Scientist: The target is a Rhodococcus EthD family reductase: MYRLVAAYNHPEDPEKFLEHYRNVHSKLALKQQGIRNYEWGVCSTPDGSTPPHFLVAVCDWDSKEAMLADMASPEGQQGAADLENFAQAGVSFDFYEITKDI

The starting binder is a nanobody, numbered sequentially rather than by an antibody scheme: EVQLVESGGGVVQPGRSLRLSCAASGFRIRYKNMHWVRQAPGKGLEWIGNIAAFSIIKYNPSLKSLVTISRDDSTNTLYLQMNSLRAEDTAIYYCARVDYDRETLEPSDYWGKGTLVTVSS

Where does it sit?

Colleague: Mainly against the target's helical stretch from M67 to N85, reaching helix residues V24, L28 and K31 and strand residues F93 and F95. All structures and outcomes here are computed, not measured.

Scientist: Should the binder's V98Q variant bind worse than the start?

Colleague: Yes, it is predicted to. Neither side chain at this CDR3 position holds a target contact. Binder Y31 gains target E84 while binder L105 loses target P74, leaving the cause unclear.

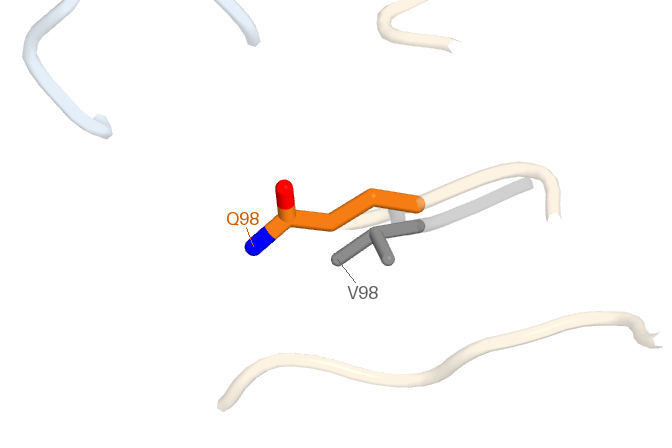
V98Q, with the old side chain gray and the new orange; target residues, otherwise blue, are too distant to appear. Here and below, any dashes link polar atoms that lie close in one sampled model; the discussion ignores those that don't recur across predictions.

Scientist: Is R30E favourable or unfavourable?

Colleague: Neither; the prediction is about neutral. In CDR1, arginine only grazes target V91 and F93, and glutamate has no lasting partner, so apparently little is lost. The start remains the baseline.

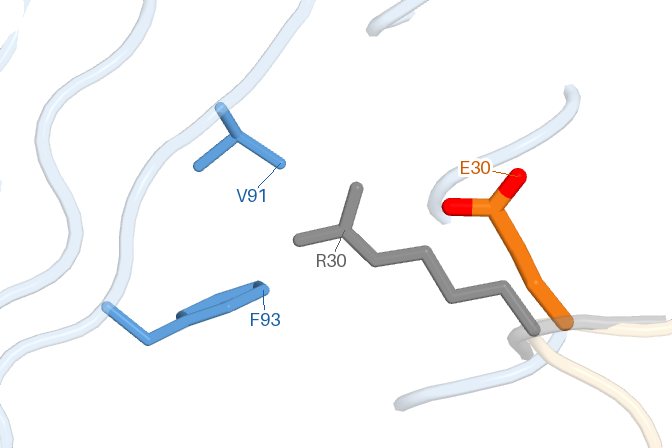
R30E beside target V91 and F93.

Scientist: Does F54M strengthen or weaken the complex?

Colleague: Neither, as modelled. Methionine keeps this CDR2 position against target M71, F93 and F95 and adds L4, suggesting that a flexible hydrophobic chain can substitute for the ring. Phenylalanine stays.

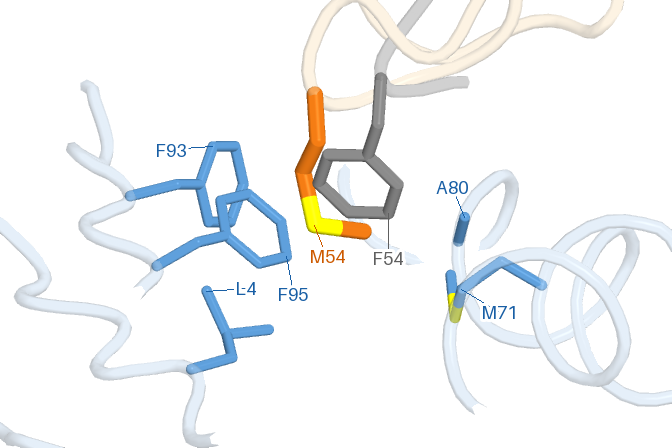
F54M among target L4, M71, F93 and F95.

Scientist: Should Y31L bind worse than the baseline?

Colleague: Yes, the prediction is worse. Both CDR1 side chains rest on target L83, so the contacts don't explain it; perhaps the broader ring covers that surface better.

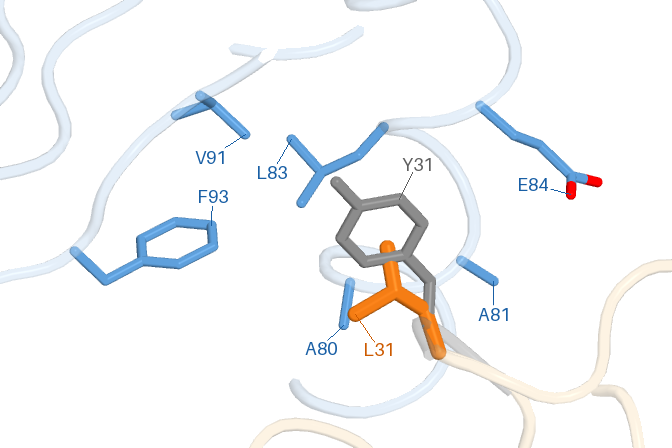
Y31L near target L83, E84 and F93.

Scientist: Is R102D favourable or unfavourable?

Colleague: Predicted unfavourable. The CDR3 arginine lies along target V24 and L28 and forms a salt bridge with D82. Aspartate loses these, keeping the backbone hydrogen bond to target K31. Its new hydrogen bonds to target Q78 apparently cannot compensate.

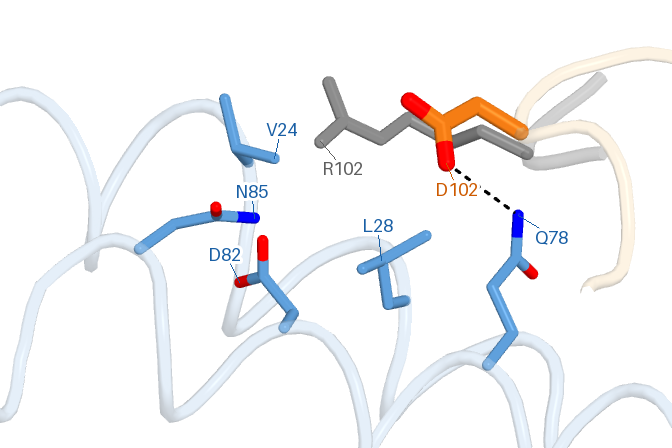
R102D with target V24, L28, Q78 and D82.

Scientist: Does F27N strengthen or weaken the complex?

Colleague: It strengthens the modelled complex and becomes the baseline. Both CDR1 residues merely brush target E84, so the contacts offer no explanation.

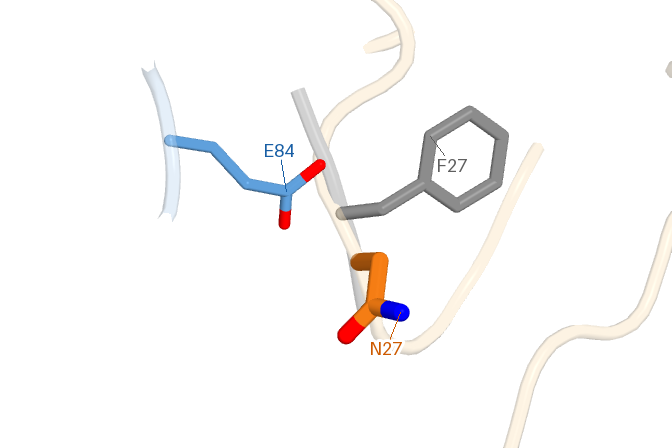
F27N beside target E84.

Scientist: Should K32I bind worse?

Colleague: Yes, far worse by prediction. This CDR1 lysine pairs with target E84, and with isoleucine the binder cannot be placed reliably. Losing the charge pair may contribute.

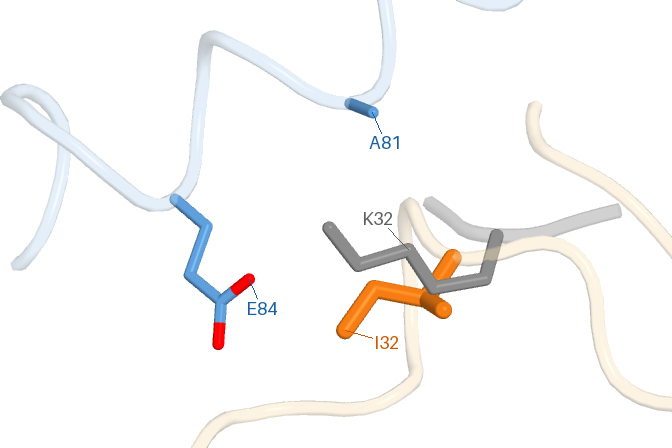
K32I near target A81 and E84.

Scientist: Is Y100N favourable or unfavourable?

Colleague: Strongly unfavourable, as computed. The CDR3 tyrosine lies against target P74 and Q77, while asparagine leaves the binder's placement uncertain. A small amide probably cannot replace the ring's broad face.

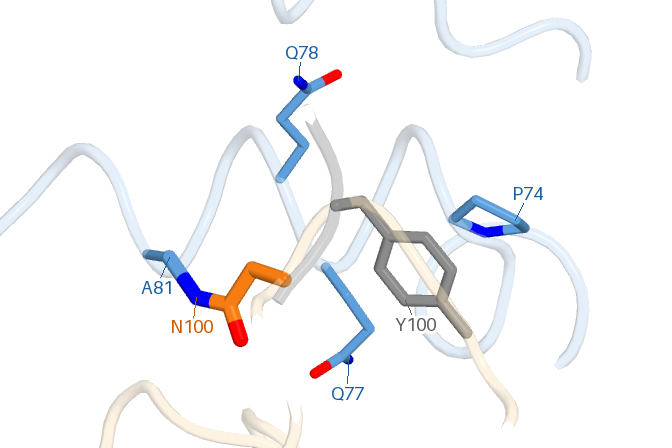
Y100N with target P74, Q77, Q78 and A81.

Scientist: Does N33T+A52L+V98Q strengthen or weaken the complex?

Colleague: It is predicted to strengthen it, and all three enter the baseline. In CDR1, threonine keeps the contact with target Q77 and adds a hydrogen bond. In CDR2, leucine reaches target A72, where alanine only skimmed Q77. Binder Q98, harmful alone earlier, just grazes target Q77. No single replacement can take the credit.

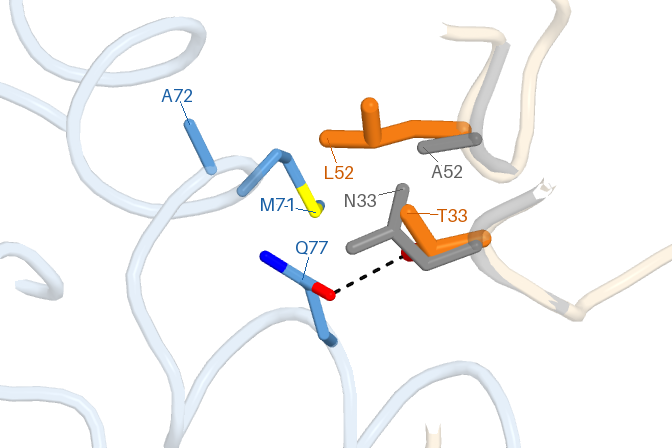
N33T+A52L with target M71, A72 and Q77.

Scientist: Should F54W bind worse than this baseline?

Colleague: Yes, that is the prediction. Tryptophan retains target M71, F93 and F95 and adds A80, but its bulk may fit the patch less comfortably than phenylalanine or methionine.

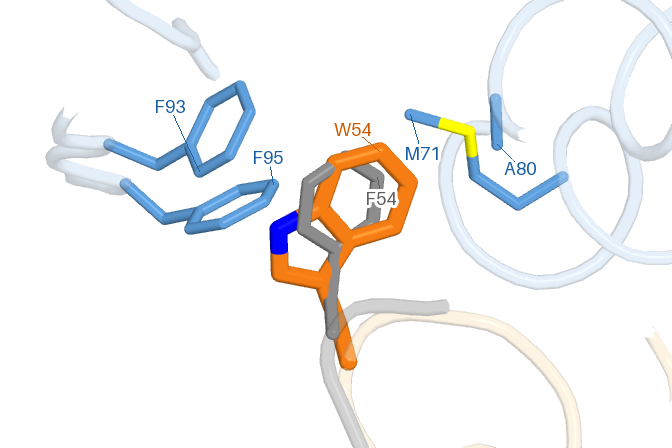
F54W among target M71, A80, F93 and F95.

Scientist: Is K32I favourable or unfavourable on this baseline?

Colleague: Predicted unfavourable, though less severely than before. Lysine now only skims target A81 and E84, while isoleucine rests on A81. With no salt bridge to lose, the remaining cost may reflect removing positive charge near an acid.

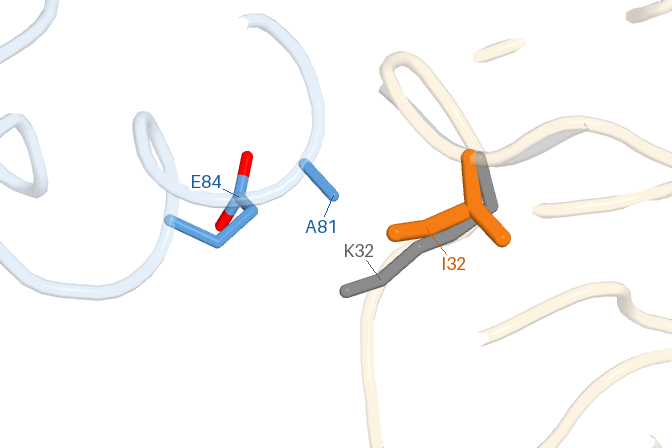
K32I beside target A81 and E84.

Scientist: Does R28G+Y31L+D101A strengthen or weaken the complex?

Colleague: It greatly weakens the modelled complex. Glycine in CDR1 gives up arginine's packing and backbone hydrogen bond with target E84, and leucine keeps target L83 but loses F93. CDR3 position 101 has no stable partner either way. The binder also shifts, so blame is hard to assign.

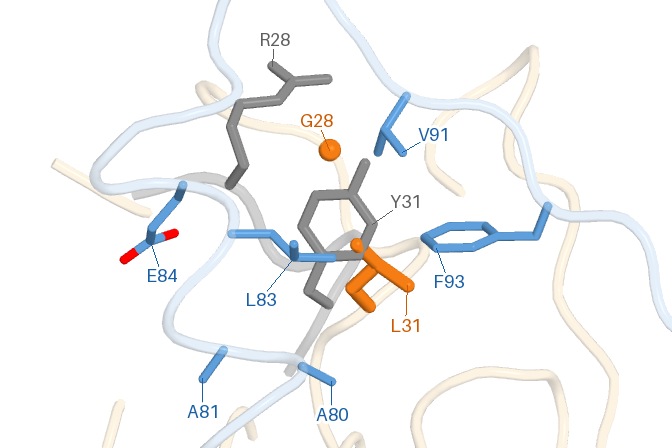
R28G+Y31L near target L83, E84 and F93.

Scientist: Should Y31H+T33V+Y100R bind worse?

Colleague: Yes, far worse in the prediction, with no dependable placement. Binder Y31 had covered target L83 and F93, and binder Y100 target P74 and Q77; both become more polar. Valine lacks a hydroxyl to take over threonine's hydrogen bonding with target Q77. Any of these could matter.

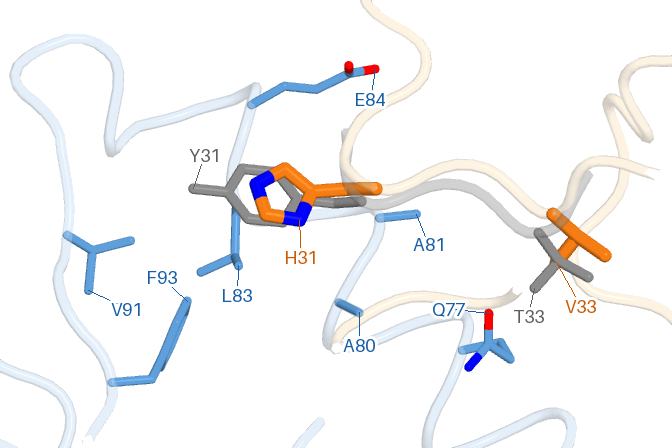
Y31H+T33V with target Q77, L83 and F93.

Scientist: Is S55N favourable or unfavourable?

Colleague: Predicted favourable, and it joins the baseline. Neither CDR2 residue steadily touches the target, but binder L52 gains target M71 and binder Y100 gains target Q78, suggesting an indirect effect.

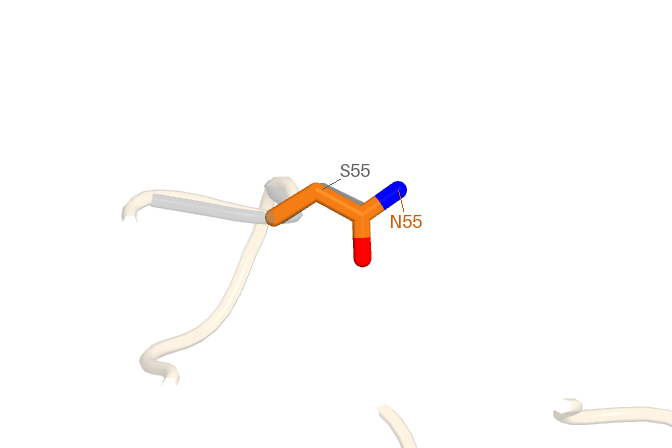
S55N, with no target residue near enough to draw.

Scientist: Does T33N+L52A+R102P strengthen or weaken the complex?

Colleague: It weakens it sharply, as modelled. Asparagine preserves the hydrogen bond to target Q77, but alanine loses target M71 and A72. Proline surrenders arginine's hold on target V24, L28 and D82, and only brushes K31 and Q78. Both losses plausibly contribute.

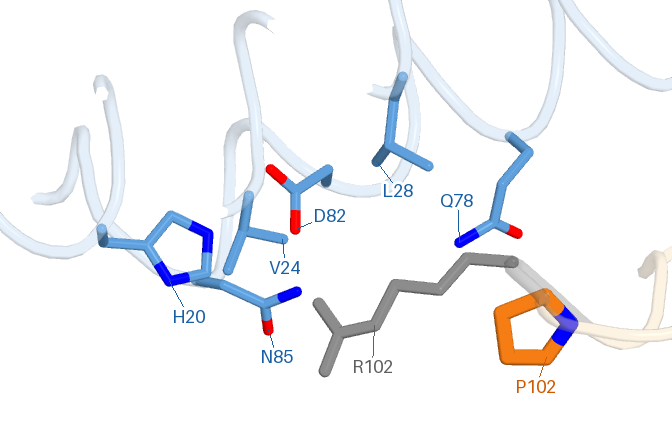
R102P with target V24, L28, Q78 and D82.

Scientist: Should F54Y+R102G+L105T bind worse?

Colleague: Yes, it is expected to bind far worse. Tyrosine keeps phenylalanine's partners and adds target A80. Glycine trades all of arginine's contacts for a backbone hydrogen bond to target Q78, and threonine in CDR3 loses leucine's contacts with target P74, E75 and Q78. The CDR3 losses are a likely cause, though nothing isolates them.

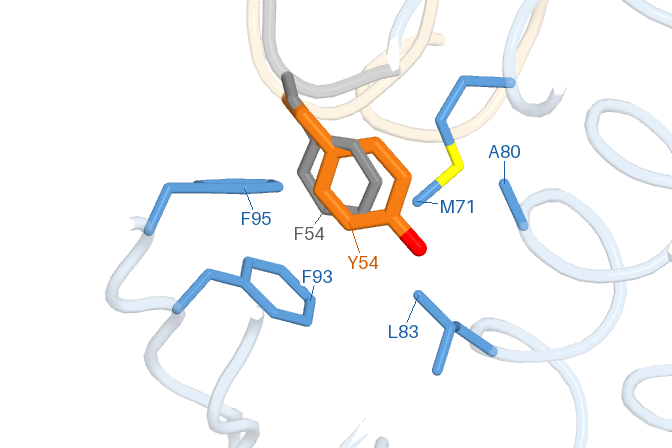
F54Y among target M71, A80, F93 and F95.

Scientist: Is I56F favourable or unfavourable?

Colleague: Strongly unfavourable in the prediction. This CDR2 position keeps target L68 but exchanges M71 for M67 and F95. Further away, binder R30 cedes its salt bridge with target E84 to binder K32, and binder R102 loses its hydrogen bond to target K31. The ring may disturb the overall fit.

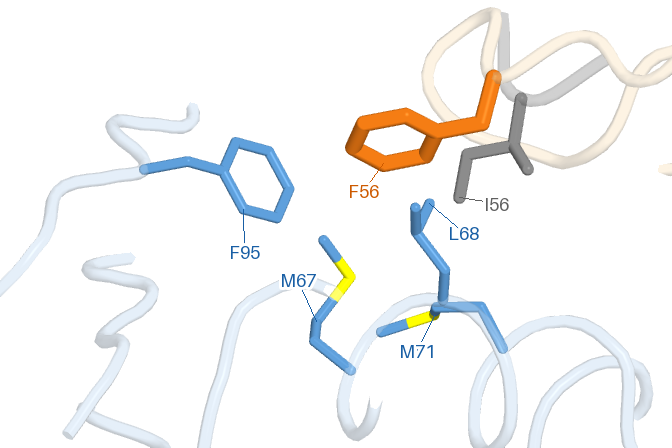
I56F among target M67, L68, M71 and F95.

Scientist: Does R30E strengthen or weaken the present complex?

Colleague: It greatly weakens predicted binding. Arginine now forms a salt bridge with target E84, whereas glutamate holds no contact and may be repelled. Binder N27 and K32 pick up that acid without rescuing the variant. A once neutral replacement seems costly now that the position has a partner.

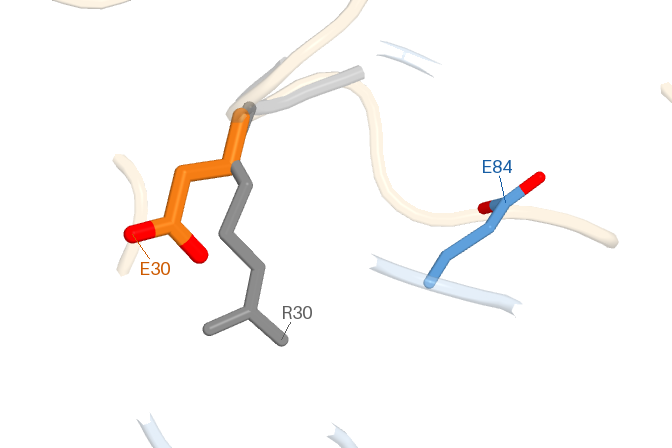
R30E beside target E84.

Scientist: Which design is best overall?

Colleague: F27N+N33T+A52L+S55N+V98Q, predicted to be far better than the start, with a confidently modelled interface: EVQLVESGGGVVQPGRSLRLSCAASGNRIRYKTMHWVRQAPGKGLEWIGNILAFNIIKYNPSLKSLVTISRDDSTNTLYLQMNSLRAEDTAIYYCARQDYDRETLEPSDYWGKGTLVTVSS

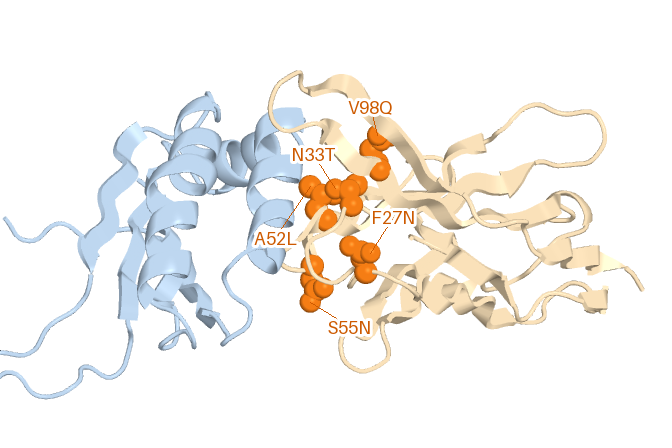
The final complex, target pale blue and binder pale orange, with side chains that differ from the start as orange spheres.

Scientist: What does this target want from a binder?

Colleague: The predictions favour positive charge facing its acids: binder R30 and K32 near target E84, and binder R102 pairing with target D82 while lying along V24 and L28. They favour tyrosines at binder 31, over target L83 and F93, and at binder 100, over target P74, Q77 and Q78.

Around target M71, they favour moderately sized hydrophobic side chains: phenylalanine or methionine at binder 54, and isoleucine at 56. Binder T33, L52 and L105 complete the interface, though none is tested alone, and asparagines at 27 and 55 help with little or no direct contact.

They argue against tryptophan at binder 54, phenylalanine at 56, smaller substitutes for either tyrosine, isoleucine at 32, and acids at 30 or 102.